How can a nanobody grip a surface where greasy side chains lie beside charged ones and stretches of backbone? Burying nonpolar groups is favorable, but any polar group stripped of water needs a new partner. That is the problem posed by this site on a cyclic nucleotide-binding domain-containing protein from bony vertebrates (Euteleostomi).

Target sequence, possibly a single domain of the protein: MMRTGLIKHAEYMEFLKSVPTFQGLPEEILSKLADVLEETHYEDGEYIIRQGARGDTFFIISKGKVNVTREDSPSEDPVYLRALGKGDWFGEKALQGEDIRTANVIAAEAVTCLVIDRDSFKHLIGGLEDVSSKGYEDAGAKAK

Starting nanobody: EVQLVESGGGLVQAGGSLRLSCVASGITISSSLVAWYRQPPGNERDWVATIWRGELYYADSVKGRFTVSRDNAKNTLYLQMNSLEPEDTATYYCWDFFGIIWGQGTLVTVSS

Folding the sequences together gives this model.
Amino acid sequence: MMRTGLIKHAEYMEFLKSVPTFQGLPEEILSKLADVLEETHYEDGEYIIRQGARGDTFFIISKGKVNVTREDSPSEDPVYLRALGKGDWFGEKALQGEDIRTANVIAAEAVTCLVIDRDSFKHLIGGLEDVSSKGYEDAGAKAK
Amino acid sequence: EVQLVESGGGLVQAGGSLRLSCVASGITISSSLVAWYRQPPGNERDWVATIWRGELYYADSVKGRFTVSRDNAKNTLYLQMNSLEPEDTATYYCWDFFGIIWGQGTLVTVSS
Repeated sequence: MMRTGLIKHAEYMEFLKSVPTFQGLPEEILSKLADVLEETHYEDGEYIIRQGARGDTFFIISKGKVNVTREDSPSEDPVYLRALGKGDWFGEKALQGEDIRTANVIAAEAVTCLVIDRDSFKHLIGGLEDVSSKGYEDAGAKAK
Repeated sequence: EVQLVESGGGLVQAGGSLRLSCVASGITISSSLVAWYRQPPGNERDWVATIWRGELYYADSVKGRFTVSRDNAKNTLYLQMNSLEPEDTATYYCWDFFGIIWGQGTLVTVSS
């Protein structure tokens, strides 16, 4: 079953309003955030973030639970740091420009996350919608 | 690493003014979604004001009395509070959405 953009937006708005950190923000700002969030799914035991890997995404848990672990040395088992669940988030340093992940985040059950990458975040909040500073995209800019 | 440090709180009589400051490090305030919140004694945190992409947003309870602004050269967010009322008594926090951190807070007490 395919979800439409309007249903997705409404679901994300309802979810964001339920997260204490985002409550109280103007609905217009929450709506713009809901427009850029993408949904991702993970199965039990799947690594969402691997320590030492490069990454540019920030995650908000909308369903399920994850475990956060860290490897203090290559020869030791990972150290459990904490569990996170619905309404919690991780990976926020990527939005601040730090590319290297400092912990593992592993799905502890089926997990759904809402994600935003650094470029989408900068577009949303950094004034890139100011037409005068970005008068065109390259017309020939294509993936191939 | 991201840090937010609030200052400028204090005791003030009703009708008075204060200017709060939030100095940021580890982020660039001009490219962030930043806001002021407050926590009245014994209550939850309430949103006060936001500056985003040059636009200013205010809670109804503070419109016309409070002004949010920033100084990009000092990487500092400000809250100018005028016509203060006893109901404005709270610990004031600045907040960065994507840094997901709060400052230590600065206490504002408005006496009647």

Every structure and effect described here comes from computer modelling of the interface, and none is measured. Numbering runs sequentially along each chain, without an antibody scheme. All swaps are in the binder's three variable loops, CDR1 to CDR3. The starting nanobody, which the model cannot place reliably on the target, is the first running best.

## Candidate 1

What happens with tyrosine in place of Ser31 (CDR1), tryptophan in place of Glu55 (CDR2) and tyrosine in place of Trp95 (CDR3)?

Result: Predicted affinity is lower. Aromatic rings offer broad surfaces for burial, but the binding position remains uncertain, so contacts cannot explain the drop.

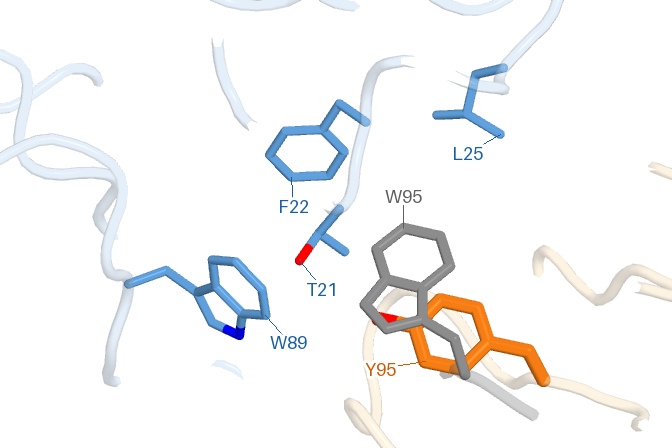
Tyrosine in place of binder Trp95 near target Thr21, Phe22, Leu25 and Trp89, with the old side chain gray, the new one orange and target residues blue. Dashes in these pictures mark polar contacts in a single prediction; some don't hold up in repeat predictions, and the text doesn't count them.

## Candidate 2

What follows from glutamine in place of Phe98 and glutamate in place of Ile100, both in CDR3?

Result: The pair is expected to reduce affinity. The loop may miss its nonpolar surface, although there is no dependable pose to confirm this.

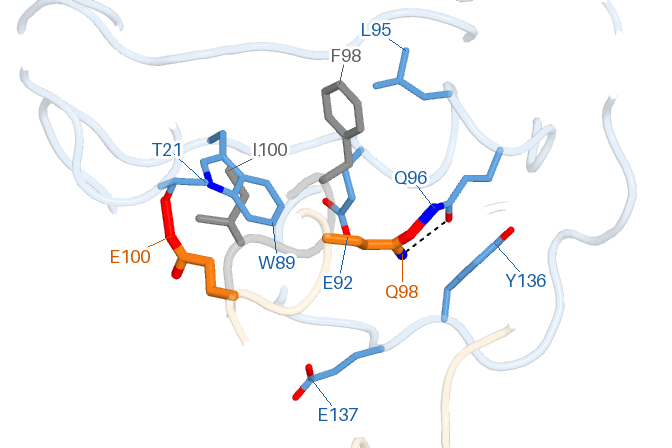
Glutamine at binder position 98 and glutamate at 100, with target Trp89, Glu92, Leu95 and Gln96.

## Candidate 3

How does the binder fare with glutamate in place of Leu33 (CDR1), tryptophan in place of Glu55 (CDR2) and leucine in place of Phe98 (CDR3)?

Result: It is predicted to bind worse. Its placement stays unresolved, and no single swap can be blamed.

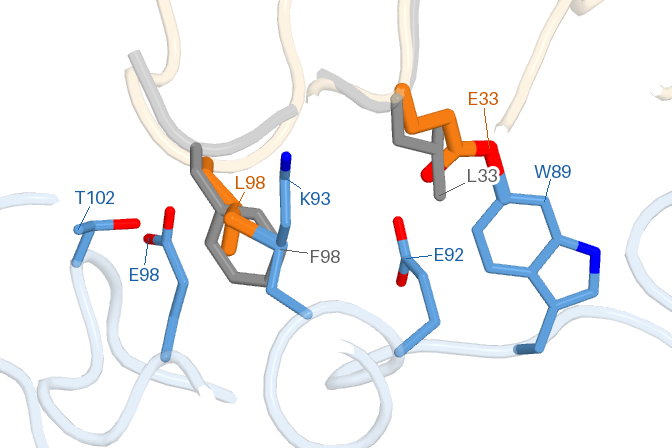
Leucine at binder position 98 and glutamate at 33 near target Trp89, Glu92 and Lys93, with the old binder overlaid on the new pose.

## Candidate 4

What comes of isoleucine in place of Leu33 (CDR1), with tyrosine in place of both Trp52 and Arg53 (CDR2)?

Result: The combination is predicted to be harmful. CDR2 gives up a positive charge and its largest ring, but no trustworthy contacts show whether either matters.

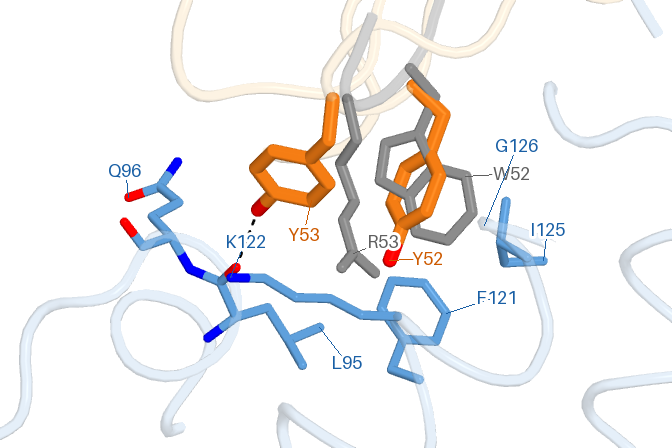
Tyrosines at binder positions 52 and 53 near target Leu95, Phe121 and Ile125, with the old binder overlaid on the new pose.

## Candidate 5

What about phenylalanine in place of Leu33 (CDR1) and serine in place of Phe97 (CDR3)?

Result: These swaps are predicted to be damaging. One loop gains a ring while the other loses one, and the complex is still too uncertain to interpret.

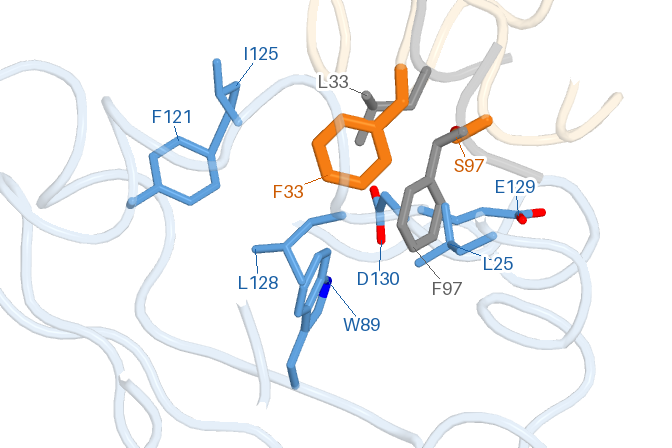
Phenylalanine at binder position 33 and serine at 97 near target Leu25, Phe121 and Ile125, with the old binder overlaid on the new pose.

## Candidate 6

What is the effect of phenylalanine in place of Tyr57 (CDR2) and leucine in place of Phe97 (CDR3)?

Result: The pair is predicted to be tolerated, leaving affinity about the same. Contacts can now be read: Phe57 rests against the target's Pro26 and Glu28, and Leu97 against its Phe22 and Leu25. Both swaps keep hydrophobic character, but they bring no clear gain and are not retained.

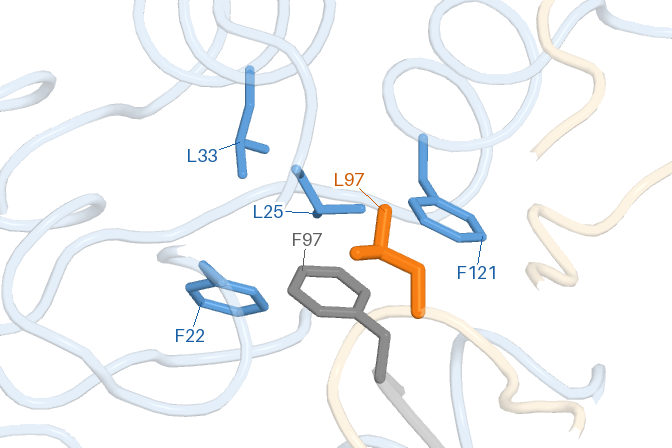
Leucine in place of binder Phe97, with target Phe22, Leu25, Leu33 and Phe121.

## Candidate 7

What happens with threonine in place of Gly26 (CDR1) and tyrosine in place of Trp95 (CDR3)?

Result: Predicted affinity is lower. Tyrosine at 95 also appears in candidate 1, but it is never tried alone, and neither model settles well enough to suggest a cause.

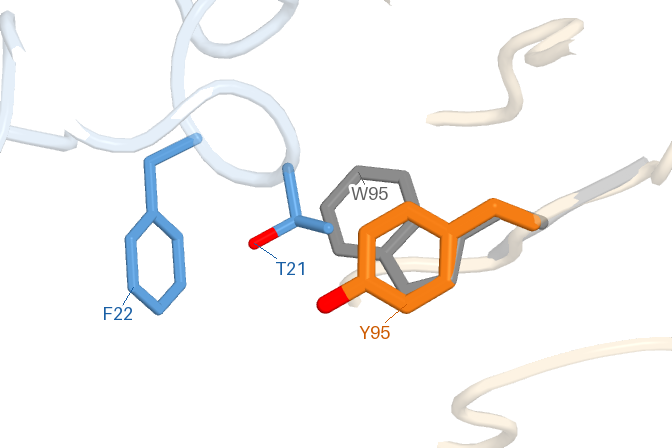
Tyrosine in place of binder Trp95 near target Thr21 and Phe22, with the old binder overlaid on the new pose.

## Candidate 8

How does the binder respond to isoleucine in place of Arg53 and glutamate in place of Tyr57, both in CDR2?

Result: It is predicted to bind worse. The loop becomes more negative, though without a credible pose the role of charge is unknown.

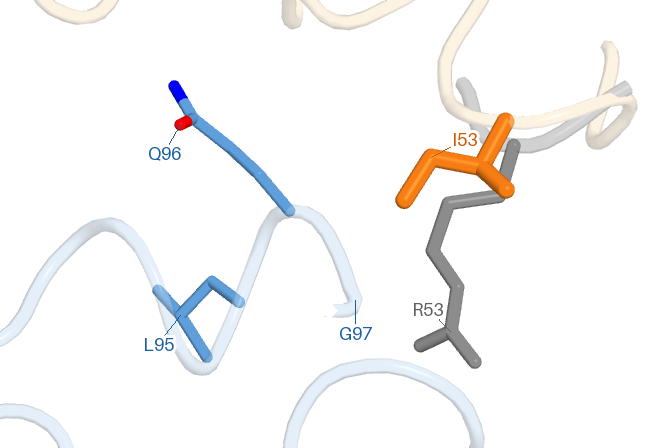
Isoleucine in place of binder Arg53 near target Leu95, Gln96 and Gly97, with the old binder overlaid on the new pose.

## Candidate 9

What follows from alanine in place of Arg53 (CDR2), with proline in place of Phe97 and methionine in place of Phe98 (CDR3)?

Result: The set is expected to reduce affinity. Proline restricts the backbone and might distort CDR3, but the model offers no firm contacts to test that idea.

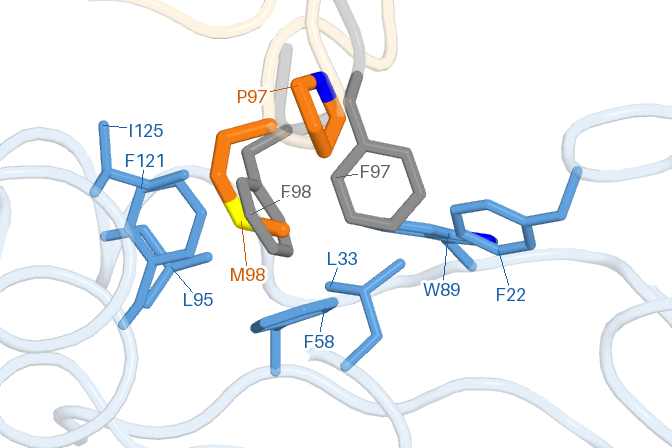
Proline at binder position 97 and methionine at 98, with target Phe22, Phe58, Trp89 and Phe121.

## Candidate 10

What comes of serine in place of Gly26 (CDR1) and tryptophan in place of Phe98 (CDR3)?

Result: The swaps are predicted to be harmless, with no real gain. Even with a larger ring at 98, the placement remains in doubt. The starting nanobody is still the running best.

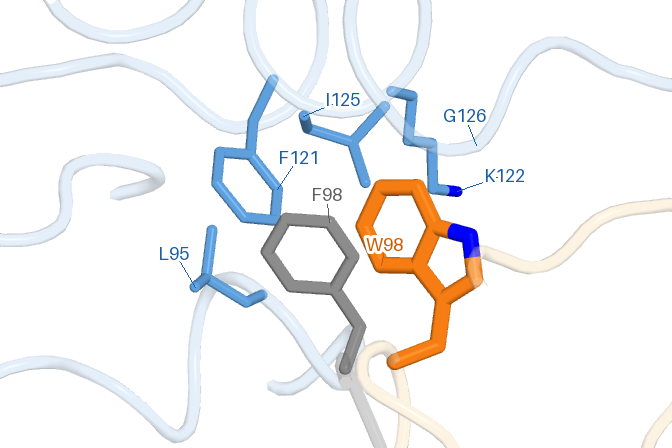
Tryptophan in place of binder Phe98 near target Phe121, Lys122 and Ile125, with the old binder overlaid on the new pose.

## Candidate 11

What about arginine in place of Glu55 (CDR2) and leucine in place of Phe98 (CDR3)?

Result: Predicted affinity is far higher, and this becomes the running best. The binder now has a defined pose. Arg55 forms a salt bridge with the target's Glu28, which the original glutamate would be expected to repel. Leu98 nestles against the target's Phe121, Lys122 and Ile125, where a compact nonpolar side chain plausibly fits well. Leu98 does not rescue candidate 3, however, and Arg55 is never tried alone, so the credit belongs to the pair.

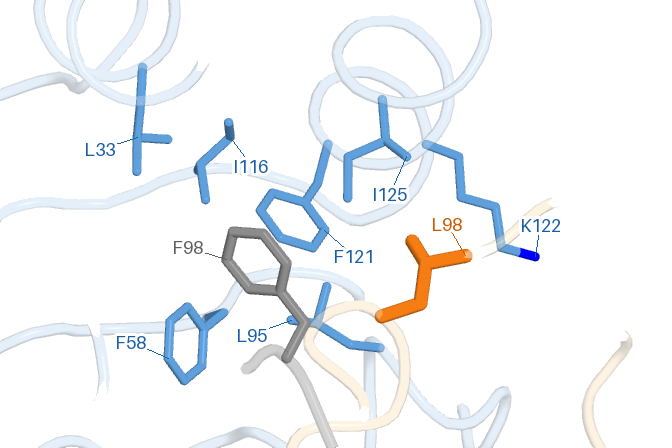
Leucine in place of binder Phe98, with target Leu95, Phe121, Lys122 and Ile125.

## Candidate 12

What is the effect of leucine in place of Ser32 (CDR1) and threonine in place of Ile100 (CDR3)?

Result: The pair is predicted to be damaging. Ser32 only grazes the target's Ile125, whereas Ile100 lies against its Trp89, Glu92 and Leu95. Neither replacement keeps a stable contact, although binder Trp52 gains one with target Pro26. Threonine is probably too small and polar for the largely greasy patch that isoleucine covers, but Leu32 may share the blame.

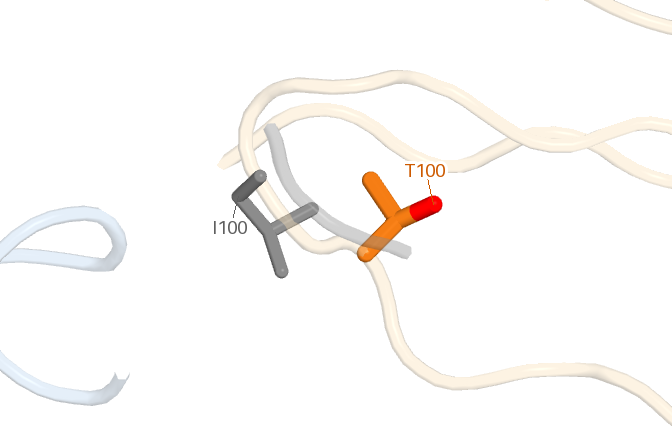
Threonine in place of binder Ile100, with the old binder overlaid on the new pose.

## Candidate 13

How does the binder fare with valine in place of Leu33 (CDR1) and methionine in place of Ile100 (CDR3)?

Result: The swaps are expected to enhance affinity, and both enter the running best. Met100 keeps isoleucine's contacts with the target's Trp89, Glu92 and Leu95, and also reaches its Phe22, Phe58 and Phe121. A longer, flexible side chain seems well suited to this aromatic pocket.

The smaller Val33 holds on to the target's Leu25 and Ile29 but lets go of its Pro26 and Ile125. Meanwhile, binder Trp52 picks up target Pro26, and binder Leu98 loses target Phe121. Better filling of the pocket is a likely explanation, though the two swaps are not tested separately.

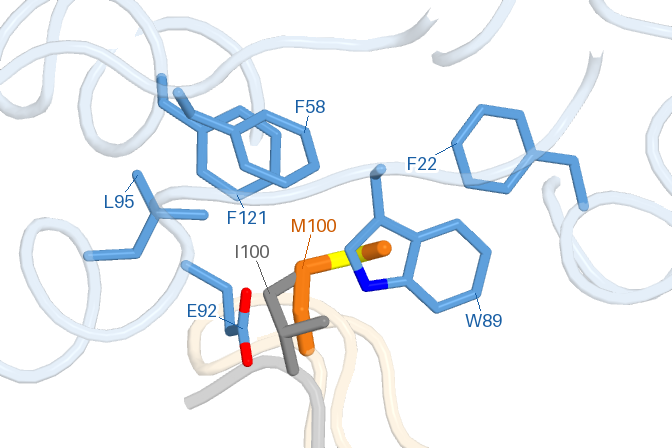
Methionine in place of binder Ile100, with target Phe22, Phe58, Trp89, Glu92, Leu95 and Phe121.

## Candidate 14

What happens with aspartate in place of Thr28 and asparagine in place of Ser31 (CDR1), plus serine in place of Gly54 (CDR2)?

Result: The trio is predicted to be advantageous and is carried into the running best. The contacts do not explain why. Binder positions 28 and 54 have no lasting contact before or after. Ser31 brushes the target's Ile125, Gly126 and Leu128, while Asn31 brushes only Ile125.

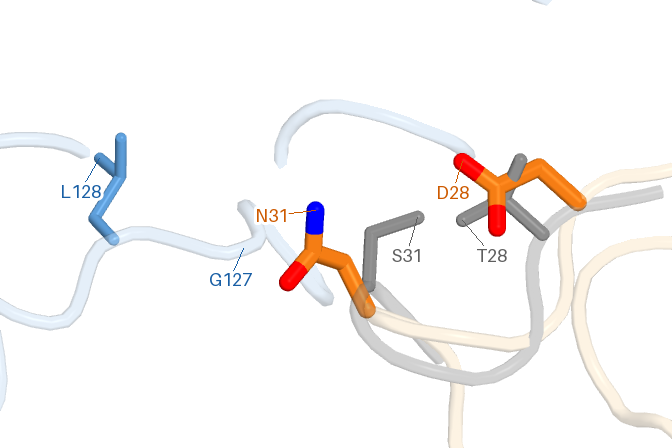
Asparagine at binder position 31 and aspartate at 28, with target Gly127 and Leu128.

## Candidate 15

What follows from threonine in place of Val33 (CDR1) and lysine in place of Gly99 (CDR3)?

Result: This candidate is predicted to bind worse. Thr33 trades valine's packing against the target's Leu25 and Ile29 for a hydrogen bond to the backbone of its Ile125. Lys99 keeps glycine's backbone hydrogen bond to target Gln96 and also leans on that residue.

The pose shifts as well. Binder Trp95 loses target Leu25, and binder Phe97 gains target Gly24 but loses target Ile29 and Phe121. The new contacts apparently fail to repay the lost hydrophobic burial.

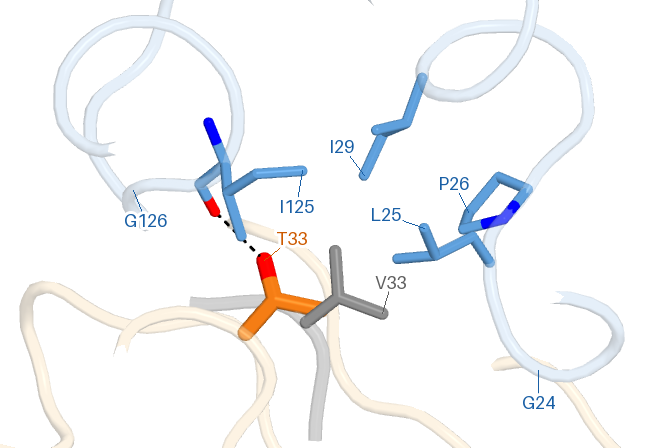
Threonine in place of binder Val33, with target Leu25, Pro26, Ile29 and Ile125.

## Candidate 16

What comes of leucine in place of Thr50 (CDR2) and tyrosine in place of Phe97 (CDR3)?

Result: Predicted affinity is far lower. Leu50 touches the target's Leu25 and Pro26 but cannot make threonine's hydrogen bond to the backbone of its Gly24, and binder Tyr37 loses its bond there too. Phe97 sits among the target's Leu25, Ile29, Phe121 and Ile125. Tyr97 retains only Leu25 of these, meeting the target's Phe22 and hydrogen bonding to the backbone of its Thr21.

Binder Val33 and Trp52 also lose contacts. New ones, from binder Asn31 and Arg53 to target Gly127 and from binder Leu98 to target Phe121, evidently do not compensate.

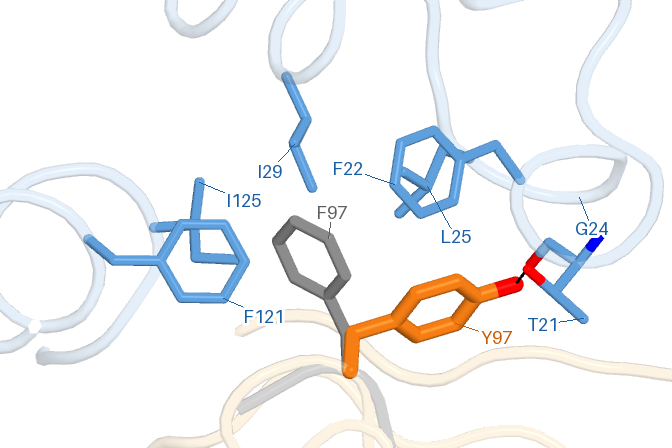
Tyrosine in place of binder Phe97, with target Thr21, Phe22, Leu25, Ile29, Phe121 and Ile125.

## Candidate 17

What about serine in place of Thr50 (CDR2), with tyrosine in place of Phe97 and methionine in place of Leu98 (CDR3)?

Result: The set is predicted to be very harmful. Ser50 preserves the bond to target Gly24, and Met98 preserves the contacts with target Lys122 and Ile125. Tyr97 again abandons the target's Ile29, Phe121 and Ile125, this time bonding to the backbone of its Thr21 and Gly24. Binder Tyr37 and Trp52 gain hydrogen bonds, while binder Val33, Trp52 and Trp95 lose packing.

Tyrosine is common to both large drops and is the main suspect, though it is never isolated. Its hydroxyl may draw the ring out of the hydrophobic cluster in search of a polar partner.

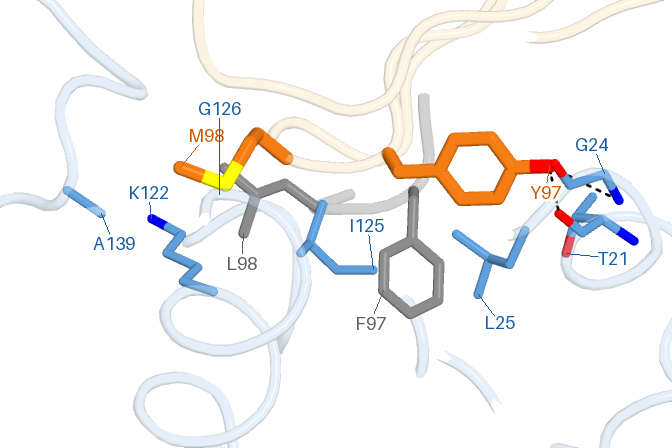
Tyrosine at binder position 97 and methionine at 98, with target Thr21, Gly24, Leu25, Lys122 and Ile125.

## The overall best

Candidate 14 is the best design. It carries Asp28, Asn31, Val33, Ser54, Arg55, Leu98 and Met100, has a confidently modelled interface, and is predicted to bind far better than the starting nanobody.

Final sequence: EVQLVESGGGLVQAGGSLRLSCVASGIDISNSVVAWYRQPPGNERDWVATIWRSRLYYADSVKGRFTVSRDNAKNTLYLQMNSLEPEDTATYYCWDFLGMIWGQGTLVTVSS

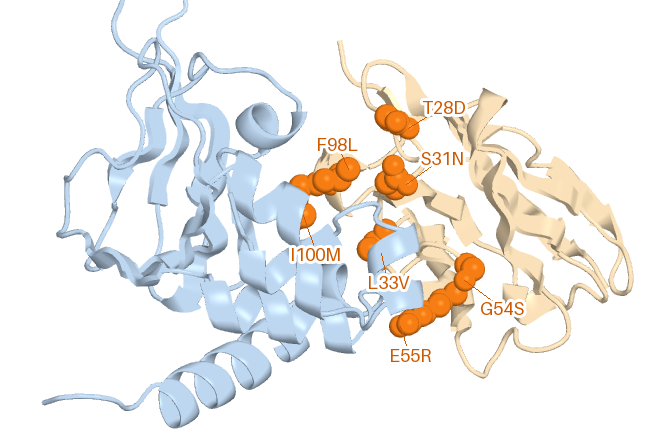
The final complex, with the target pale blue, the binder pale orange and the side chains that differ from the start as orange spheres.

## What this target wants

The predictions favor a hydrophobic core built around CDR3. Binder position 100 suits a long, flexible nonpolar side chain such as methionine, reaching toward the target's Phe22, Phe58, Trp89 and Phe121. Phenylalanine at 97 spans the target's Leu25, Ile29, Phe121 and Ile125, and leucine at 98 covers its Lys122 and Ile125. Binder Val33, Trp52, Tyr57 and Trp95 extend the packing over the target's Leu25, Pro26 and Ile29.

Around this core, the models favor matched polar partners. A positive side chain at binder position 55 pairs with target Glu28, the hydroxyls of binder Thr50 and Tyr37 bond to the backbone at target Gly24, and the backbone of binder Gly99 bonds to target Gln96. The framework contributes too, with binder Trp47 against target Gln23 and Gly24, and binder Trp102 against target Thr21.

The predictions argue against polar side chains at binder positions 33 and 100, and especially against tyrosine at 97, with the caution that each is tried only alongside other swaps. On this surface, they favor keeping nonpolar groups buried over trading that burial for extra hydrogen bonds.